Q: The target is Protein TusB from Gammaproteobacteria: MTLHLVTASPFSSPALEQCLAQLGDKDGILLLEDGVYALNAPSWQRRLNALNQPVYVLQSDCLARGMGESPALFHSVDMASVVELTLEYNNSLTWT

The starting minibinder is: GSPITVTVKDKNGKKITRTFTDVSPDASDTIIAPADGPEVSVNGKPYKVIPGSPINVDDYEVAFREADGYLFIDVYSEEAAARRRLRQ

In silico complex, binder last:
Amino acid sequence: MTLHLVTASPFSSPALEQCLAQLGDKDGILLLEDGVYALNAPSWQRRLNALNQPVYVLQSDCLARGMGESPALFHSVDMASVVELTLEYNNSLTWT
Amino acid sequence: GSPITVTVKDKNGKKITRTFTDVSPDASDTIIAPADGPEVSVNGKPYKVIPGSPINVDDYEVAFREADGYLFIDVYSEEAAARRRLRQ
């Protein structure tokens, strides 16, 4: 059980594609930093919504980038919740 | 590769210990802890945490980044660190 942290924009980095290629059945994804820009692409929203694994979004990074509220299908979290998430998984991997 | 053990102890004495034996060549392993004066040791040896100033232990790079009152500790294998530099 791995929590995958994606910190780079899919517009400029293969990070999210690489994450999806290694995503296990009981894993989760957290979008943070520039990784939140995935939510600006309808194709990426569809791919992420099709996953069985939970997708989390750090709300402060969305707000810092002038983005609105995340779609209801993604779990909006604050930094305290991110720390709790990392404890619920066996490990965390960061894709940049 | 040789295992690497990272221990983070916050000001309240709460510890997080992780041992990494198969660090990905494509990603880093990450520990998140509160940034308020943490004590960090790697393989039992203490290190001063300076965000933006990574340390090297054996074949690993251990990087520190501070955000939102939290410390992100990223453990890169030598291969992962090299791949990251090439993408920049």

All structures and binding effects here are computational predictions, with no experimental measurements behind them.

The first trial is K14R, in the binder's second strand, where the lysine has no lasting contact with the target. What happens?

A: Predicted affinity rises, and K14R joins the baseline. The arginine forms a salt bridge with target E84, probably helped by its longer reach and broad charged tip. Binder I16 and I32 also gain packing on target L87 and V83, and binder R18 hydrogen-bonds to the backbone of target T86.

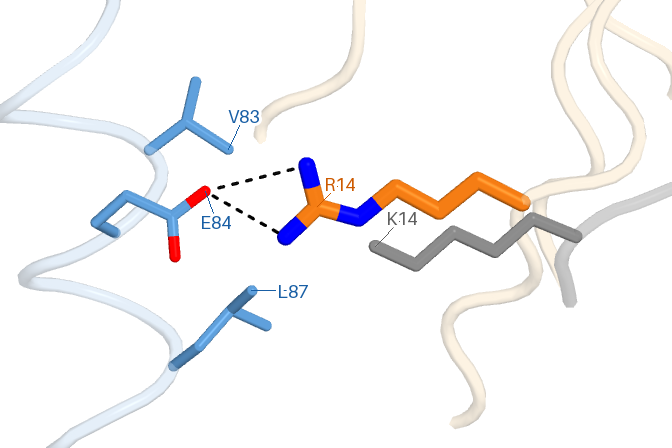
K14R near target V83, E84 and L87, with the old side chain gray, the new one orange and target residues blue. Only one of the repeated predictions is pictured each time, with dashes for its possible hydrogen bonds; the text counts only contacts that most of the models share.

Q: What about D68Y with Y70W? Binder D68, in a loop, lies near the similarly charged target D61, while Y70, in the seventh strand, rests on target M79 and V83.

A: The pair is strongly disfavored by the calculation and is dropped. The binder has no reliable placement on the target. The larger rings may crowd the target's helices, but neither mutation can be blamed individually.

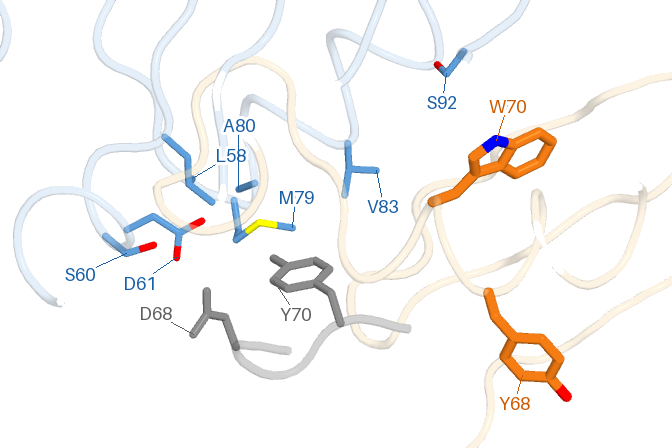
D68Y and Y70W laid onto the baseline's pose, near target D61, M79 and V83.

Q: Binder D74, further along that strand, just grazes target T94. How does D74H fare?

A: It is predicted to be beneficial and enters the baseline. The histidine packs against T94, and its ring plausibly covers the threonine better than a short, charged aspartate can.

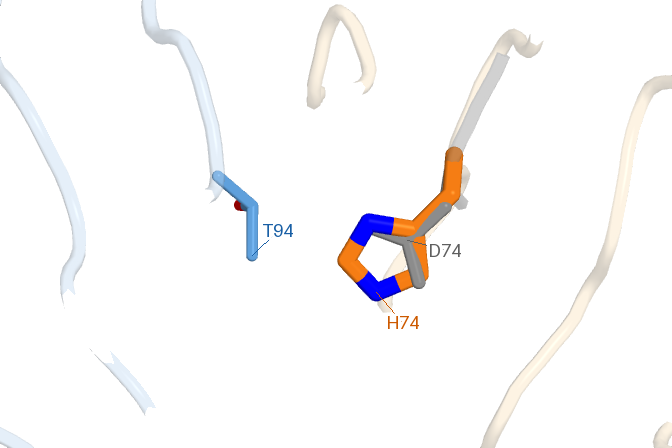
D74H beside target T94.

Q: Next is I16F, in the second strand, where isoleucine packs against target L87.

A: Predicted affinity falls sharply, so isoleucine stays. The phenylalanine only brushes target V83 and L87, and binder I32 loses its packing on V83. Both side chains are hydrophobic, so the rigid ring's shape is the likely problem.

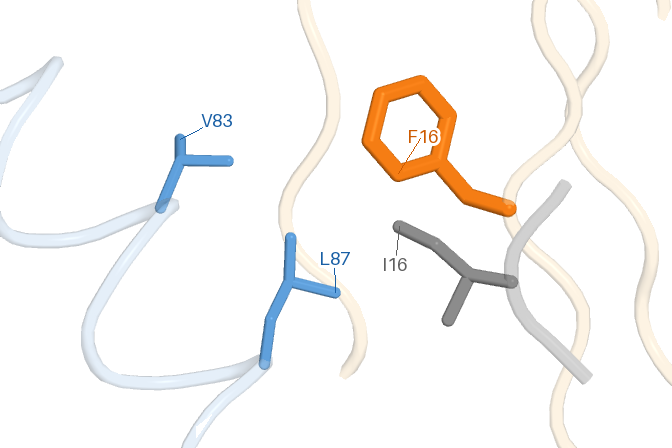
I16F near target V83 and L87.

Q: Binder D26 lies in a loop against target Q18 and W95. What does reversing its charge with D26R do?

A: The mutation is predicted to be neutral and is not adopted. Arginine only skims those residues, which suggests that neither the negative charge nor close packing matters much here.

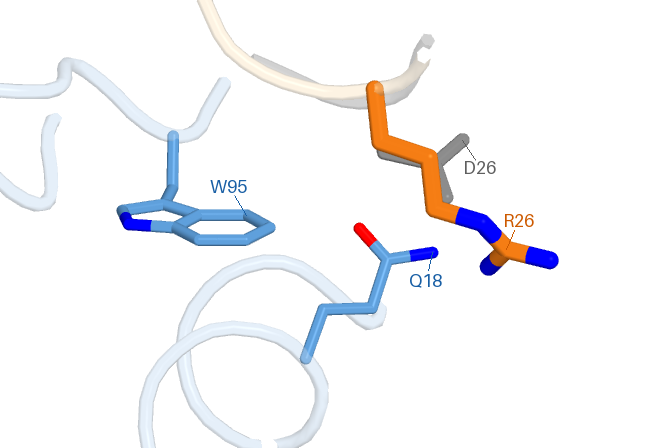
D26R near target Q18 and W95.

Q: And D26E with Y70D, changing both that loop residue and the tyrosine on target M79 and V83?

A: By the model, this variant is far less likely to bind, and it is discarded. No dependable pose emerges. The mutations are not separated, but position 26 has accepted a more drastic change, so suspicion falls on Y70D, which offers a charge to a hydrophobic patch.

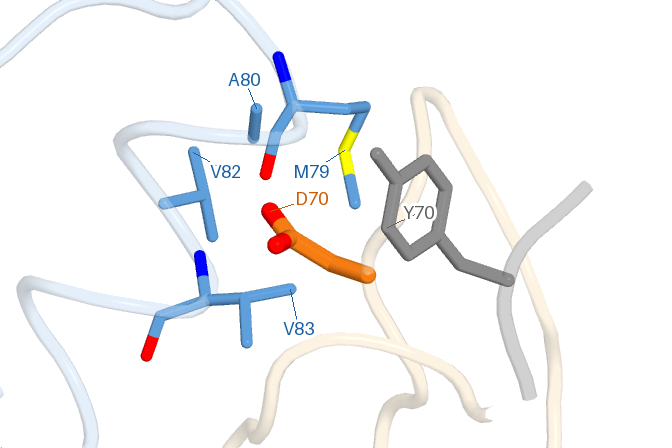
Y70D laid onto the baseline's pose, near target M79, A80, V82 and V83.

Q: Now R14K with R65E. Binder R14 pairs with target E84 and packs on L87, while R65, in the sixth strand, forms a salt bridge with target E33.

A: The calculation disfavors the combination, and the baseline stands. Lysine makes no stable contact, binder I16 and I32 lose packing on target L87 and V83, and E65 puts a negative charge near E33. Undoing K14R could explain the result by itself, though repulsion may contribute.

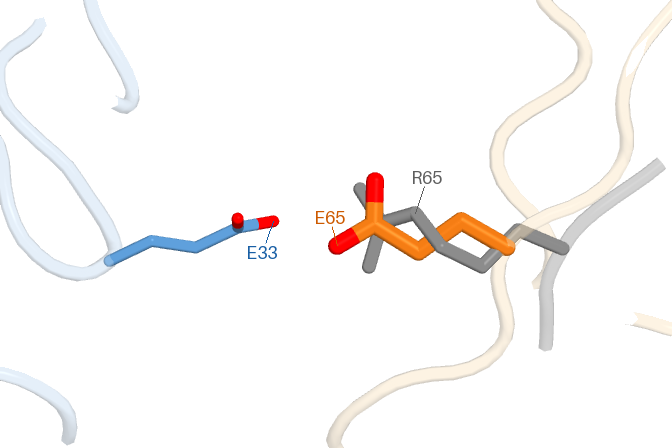
R65E beside target E33.

Q: What of R14H with S24A? They replace the arginine paired with target E84 and a loop serine that grazes target W95.

A: Together they are predicted to be highly damaging, and neither is kept. Neither new residue holds a target contact. Binder I16 and I32 again lose packing, and R18 loses a hydrogen bond to the backbone of target N90, suggesting that the effect spreads beyond the mutated sites.

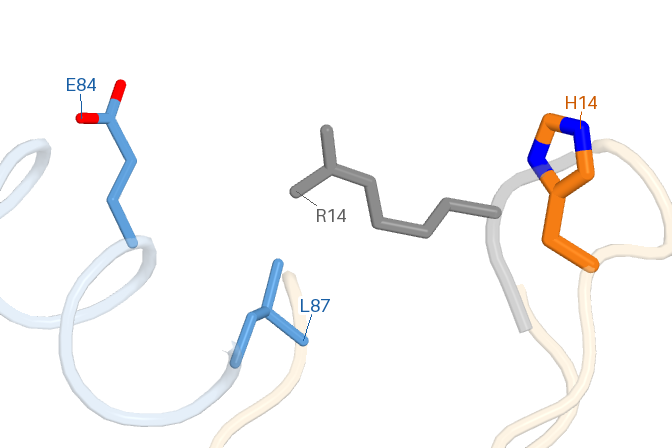
R14H near target E84 and L87.

Q: And R14H alone, replacing the residue that meets target E84 and L87?

A: Predicted affinity falls, though less steeply, and arginine remains. Histidine, shorter and mostly uncharged, holds neither contact. Binder I32 loses target V83, although D29 gains packing on target L93. The comparison implies that S24A adds to the previous penalty, for reasons its faint contact does not explain.

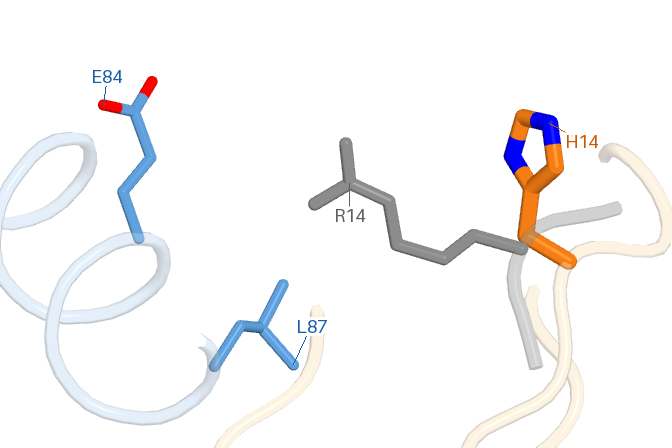
R14H on its own, near target E84 and L87.

Q: How does D26N do, removing the charge from the loop residue against target Q18 and W95?

A: It is predicted to be tolerated, without a gain, so the baseline is unchanged. Asparagine retains the packing on W95 but not Q18, further evidence that this position is permissive.

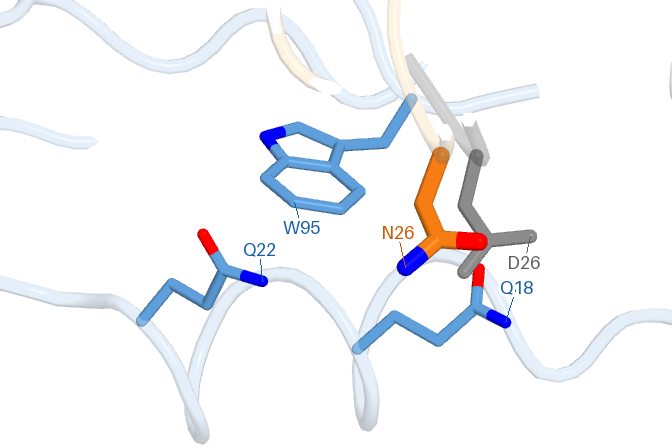
D26N near target Q18, Q22 and W95.

Q: The next trial combines R18Q and A27Y. Binder R18, in the second strand, hydrogen-bonds to the backbone of target T86 and N90, and the loop residue A27 sits on target W95.

A: These are strongly disfavored by the calculation and left behind. Glutamine loses those bonds and only brushes target N90 and N91, while tyrosine packs on L93 and W95. The lost bonds may outweigh the added packing, or the ring may fit poorly; the trial cannot distinguish these.

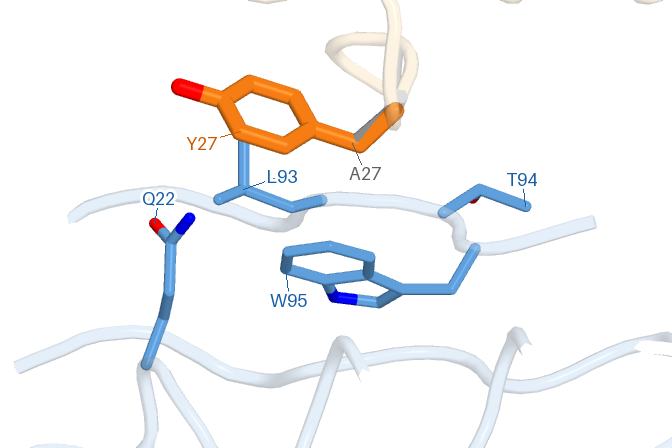
A27Y near target Q22, L93, T94 and W95.

Q: Binder V23, in a loop, has no persistent target contact. What comes of V23L?

A: Predicted affinity stays about level, and valine is retained. Leucine does not engage the target either, so its extra carbon apparently has nothing to add.

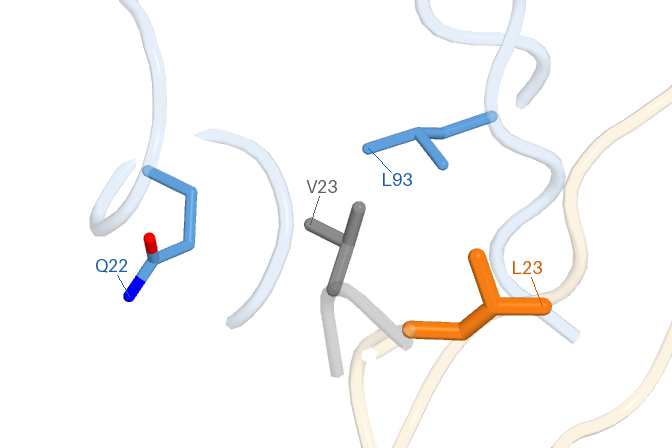
V23L with target Q22 and L93.

Q: What about R14V, a small hydrophobic residue in place of the arginine on target E84 and L87?

A: The model makes this binder less likely to bind, so it is set aside. Valine holds no contact, although binder D29 picks up target L93. As with lysine and histidine, the missing link to E84 is the likely cost.

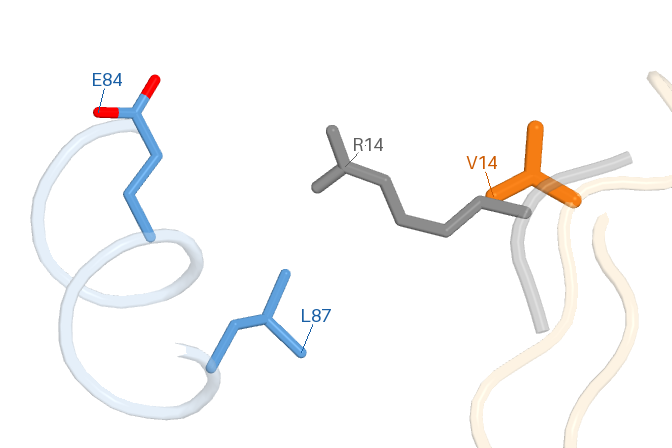
R14V near target E84 and L87.

Q: Binder F72, in the seventh strand, packs against target M79. How does F72L turn out?

A: It is predicted to be severely deleterious, and phenylalanine stays. Leucine only grazes target L5 and E33, and binder I16 and I32 lose packing on target V83, T86 and L87. New contacts appear, from binder R18 to the Y89 backbone, D29 to L93 and T30 to L5, but seemingly cannot compensate. The ring probably helps seat the binder against the target's helix.

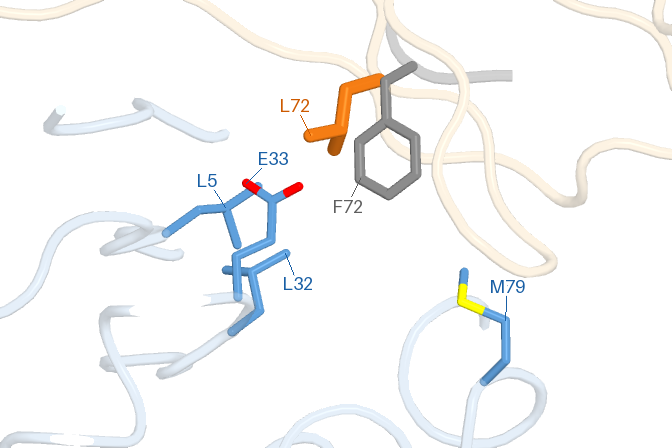
F72L among target L5, L32, E33 and M79.

Q: And R84P, in the binder's helix, where the arginine makes only glancing contact with target T96?

A: The predicted effect is neutral, and the mutation is not taken up. Proline has no regular target contact. It often disrupts helices, but this site near the chain's end may matter little to the interface.

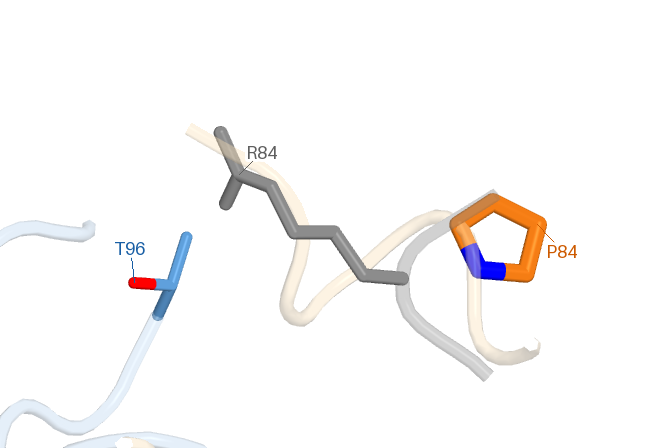
R84P near target T96.

Q: Next come D29E and R87K. Binder D29, in the third strand, lightly touches target N91, S92 and L93, while R87, in the helix, hydrogen-bonds to the backbone of target T96.

A: The pair is predicted to be advantageous, and both join the baseline. Glutamate hydrogen-bonds to N91 and packs on N91 and L93, while lysine preserves the T96 bond. Binder R18 adds a bond to the backbone of target Y89, and A27 packs on L93. Glutamate's extra length is a plausible cause, but neither mutation is tested alone.

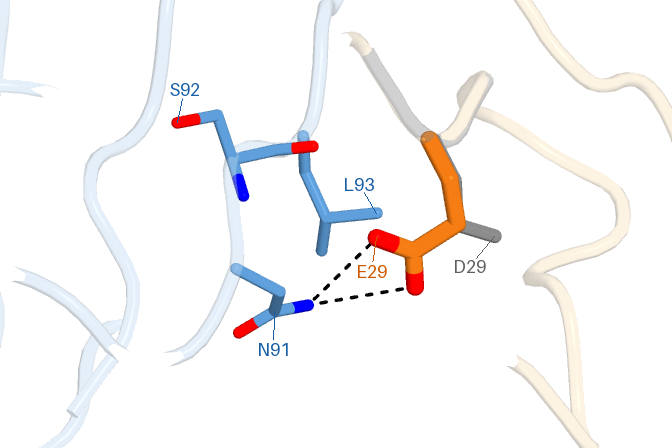
D29E beside target N91, S92 and L93.

Q: What does I16K do to the second-strand position that rests on target L87?

A: Predicted affinity drops, so the baseline keeps isoleucine. Lysine only skims target T86 and L87. Binder R14 loses its salt bridge, and R18 its bonds to the T86 and Y89 backbone. Together with I16F, this suggests that a compact hydrophobic residue here helps position both arginines.

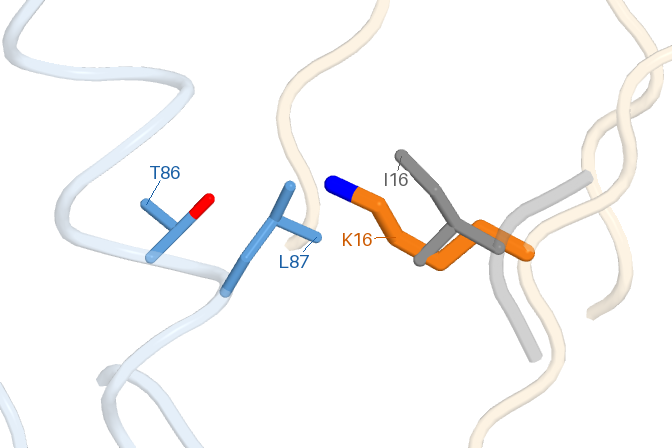
I16K near target T86 and L87.

Q: Now R18N with E29Q. Binder R18 bonds to the backbone of target T86, Y89 and N90, while E29 bonds to N91 and packs on N91 and L93.

A: The calculation disfavors this variant, and it is not kept. Asparagine merely grazes N90 and N91, whereas glutamine preserves the N91 bond and L93 packing. Binder A27 loses L93, while D26 and T30 gain packing on target Q18 and S92. The lost arginine bonds are the likelier cause, though that is not isolated.

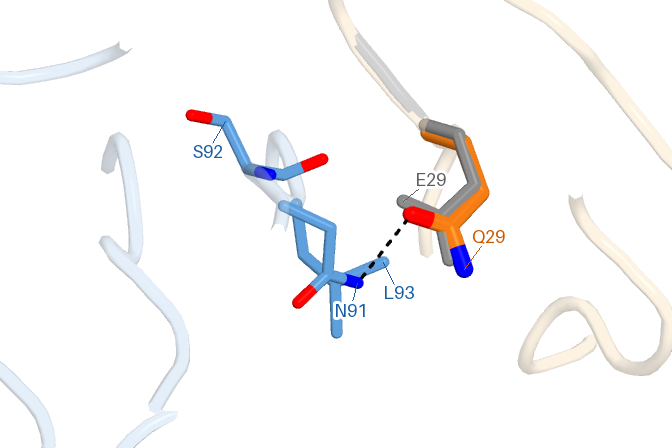
E29Q beside target N91, S92 and L93.

Q: And R65I, replacing the sixth-strand arginine that pairs with target E33?

A: Predicted affinity is essentially unchanged, and the baseline holds. Isoleucine makes no lasting contact, so this salt bridge seems dispensable, perhaps because solvent competes for its charges.

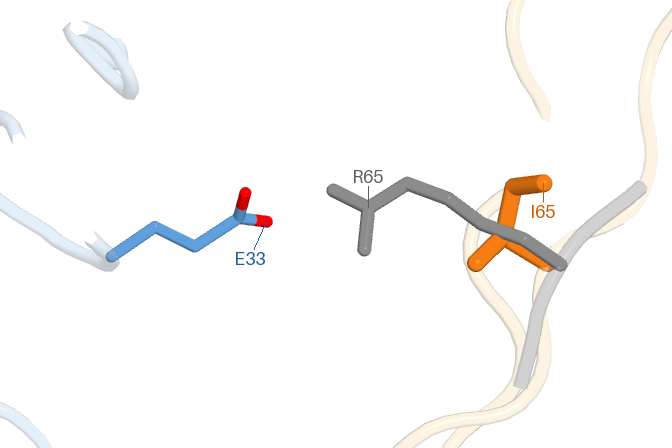
R65I near target E33.

Q: Which design comes out best?

A: The baseline carrying K14R, D29E, D74H and R87K, which the calculation favors greatly over the start: GSPITVTVKDKNGRKITRTFTDVSPDASETIIAPADGPEVSVNGKPYKVIPGSPINVDDYEVAFREADGYLFIHVYSEEAAARRRLKQ

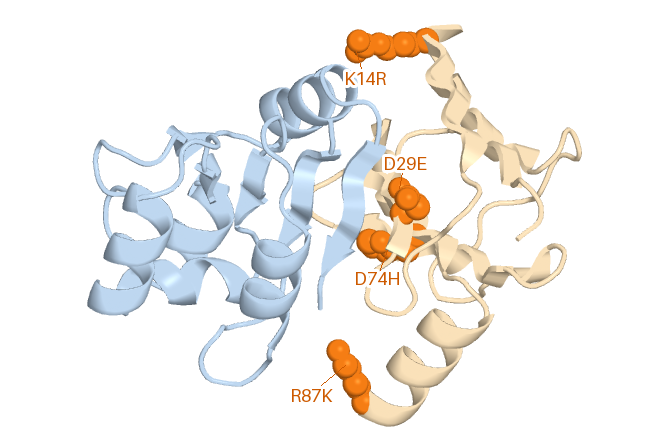
The final complex, with the target pale blue, the binder pale orange and side chains that differ from the start as orange spheres.

Q: What does this target want from a binder?

A: The predictions favor hydrophobic cover for the target's helix around M79, V83 and L87, supplied by binder F72, Y70, I32 and I16. Shape appears to matter, with an aromatic ring preferred at 72 and a compact, branched side chain at 16. They also favor arginine at binder 14 to reach target E84 and, less certainly, at 18 to bond with the backbone of T86, Y89 and N90.

Along the target's final strand, binder S28 and T30 pair backbone to backbone with T94 and S92. The favored design adds histidine at 74 against T94 and a long polar side chain at 29 for N91. Binder positions 23, 26, 65 and 84 look more forgiving.

The predictions argue against replacing R14, shrinking F72, or putting a ring or a charge at 16. Shortening R18 and changing Y70 also look risky, though both are seen only alongside other mutations.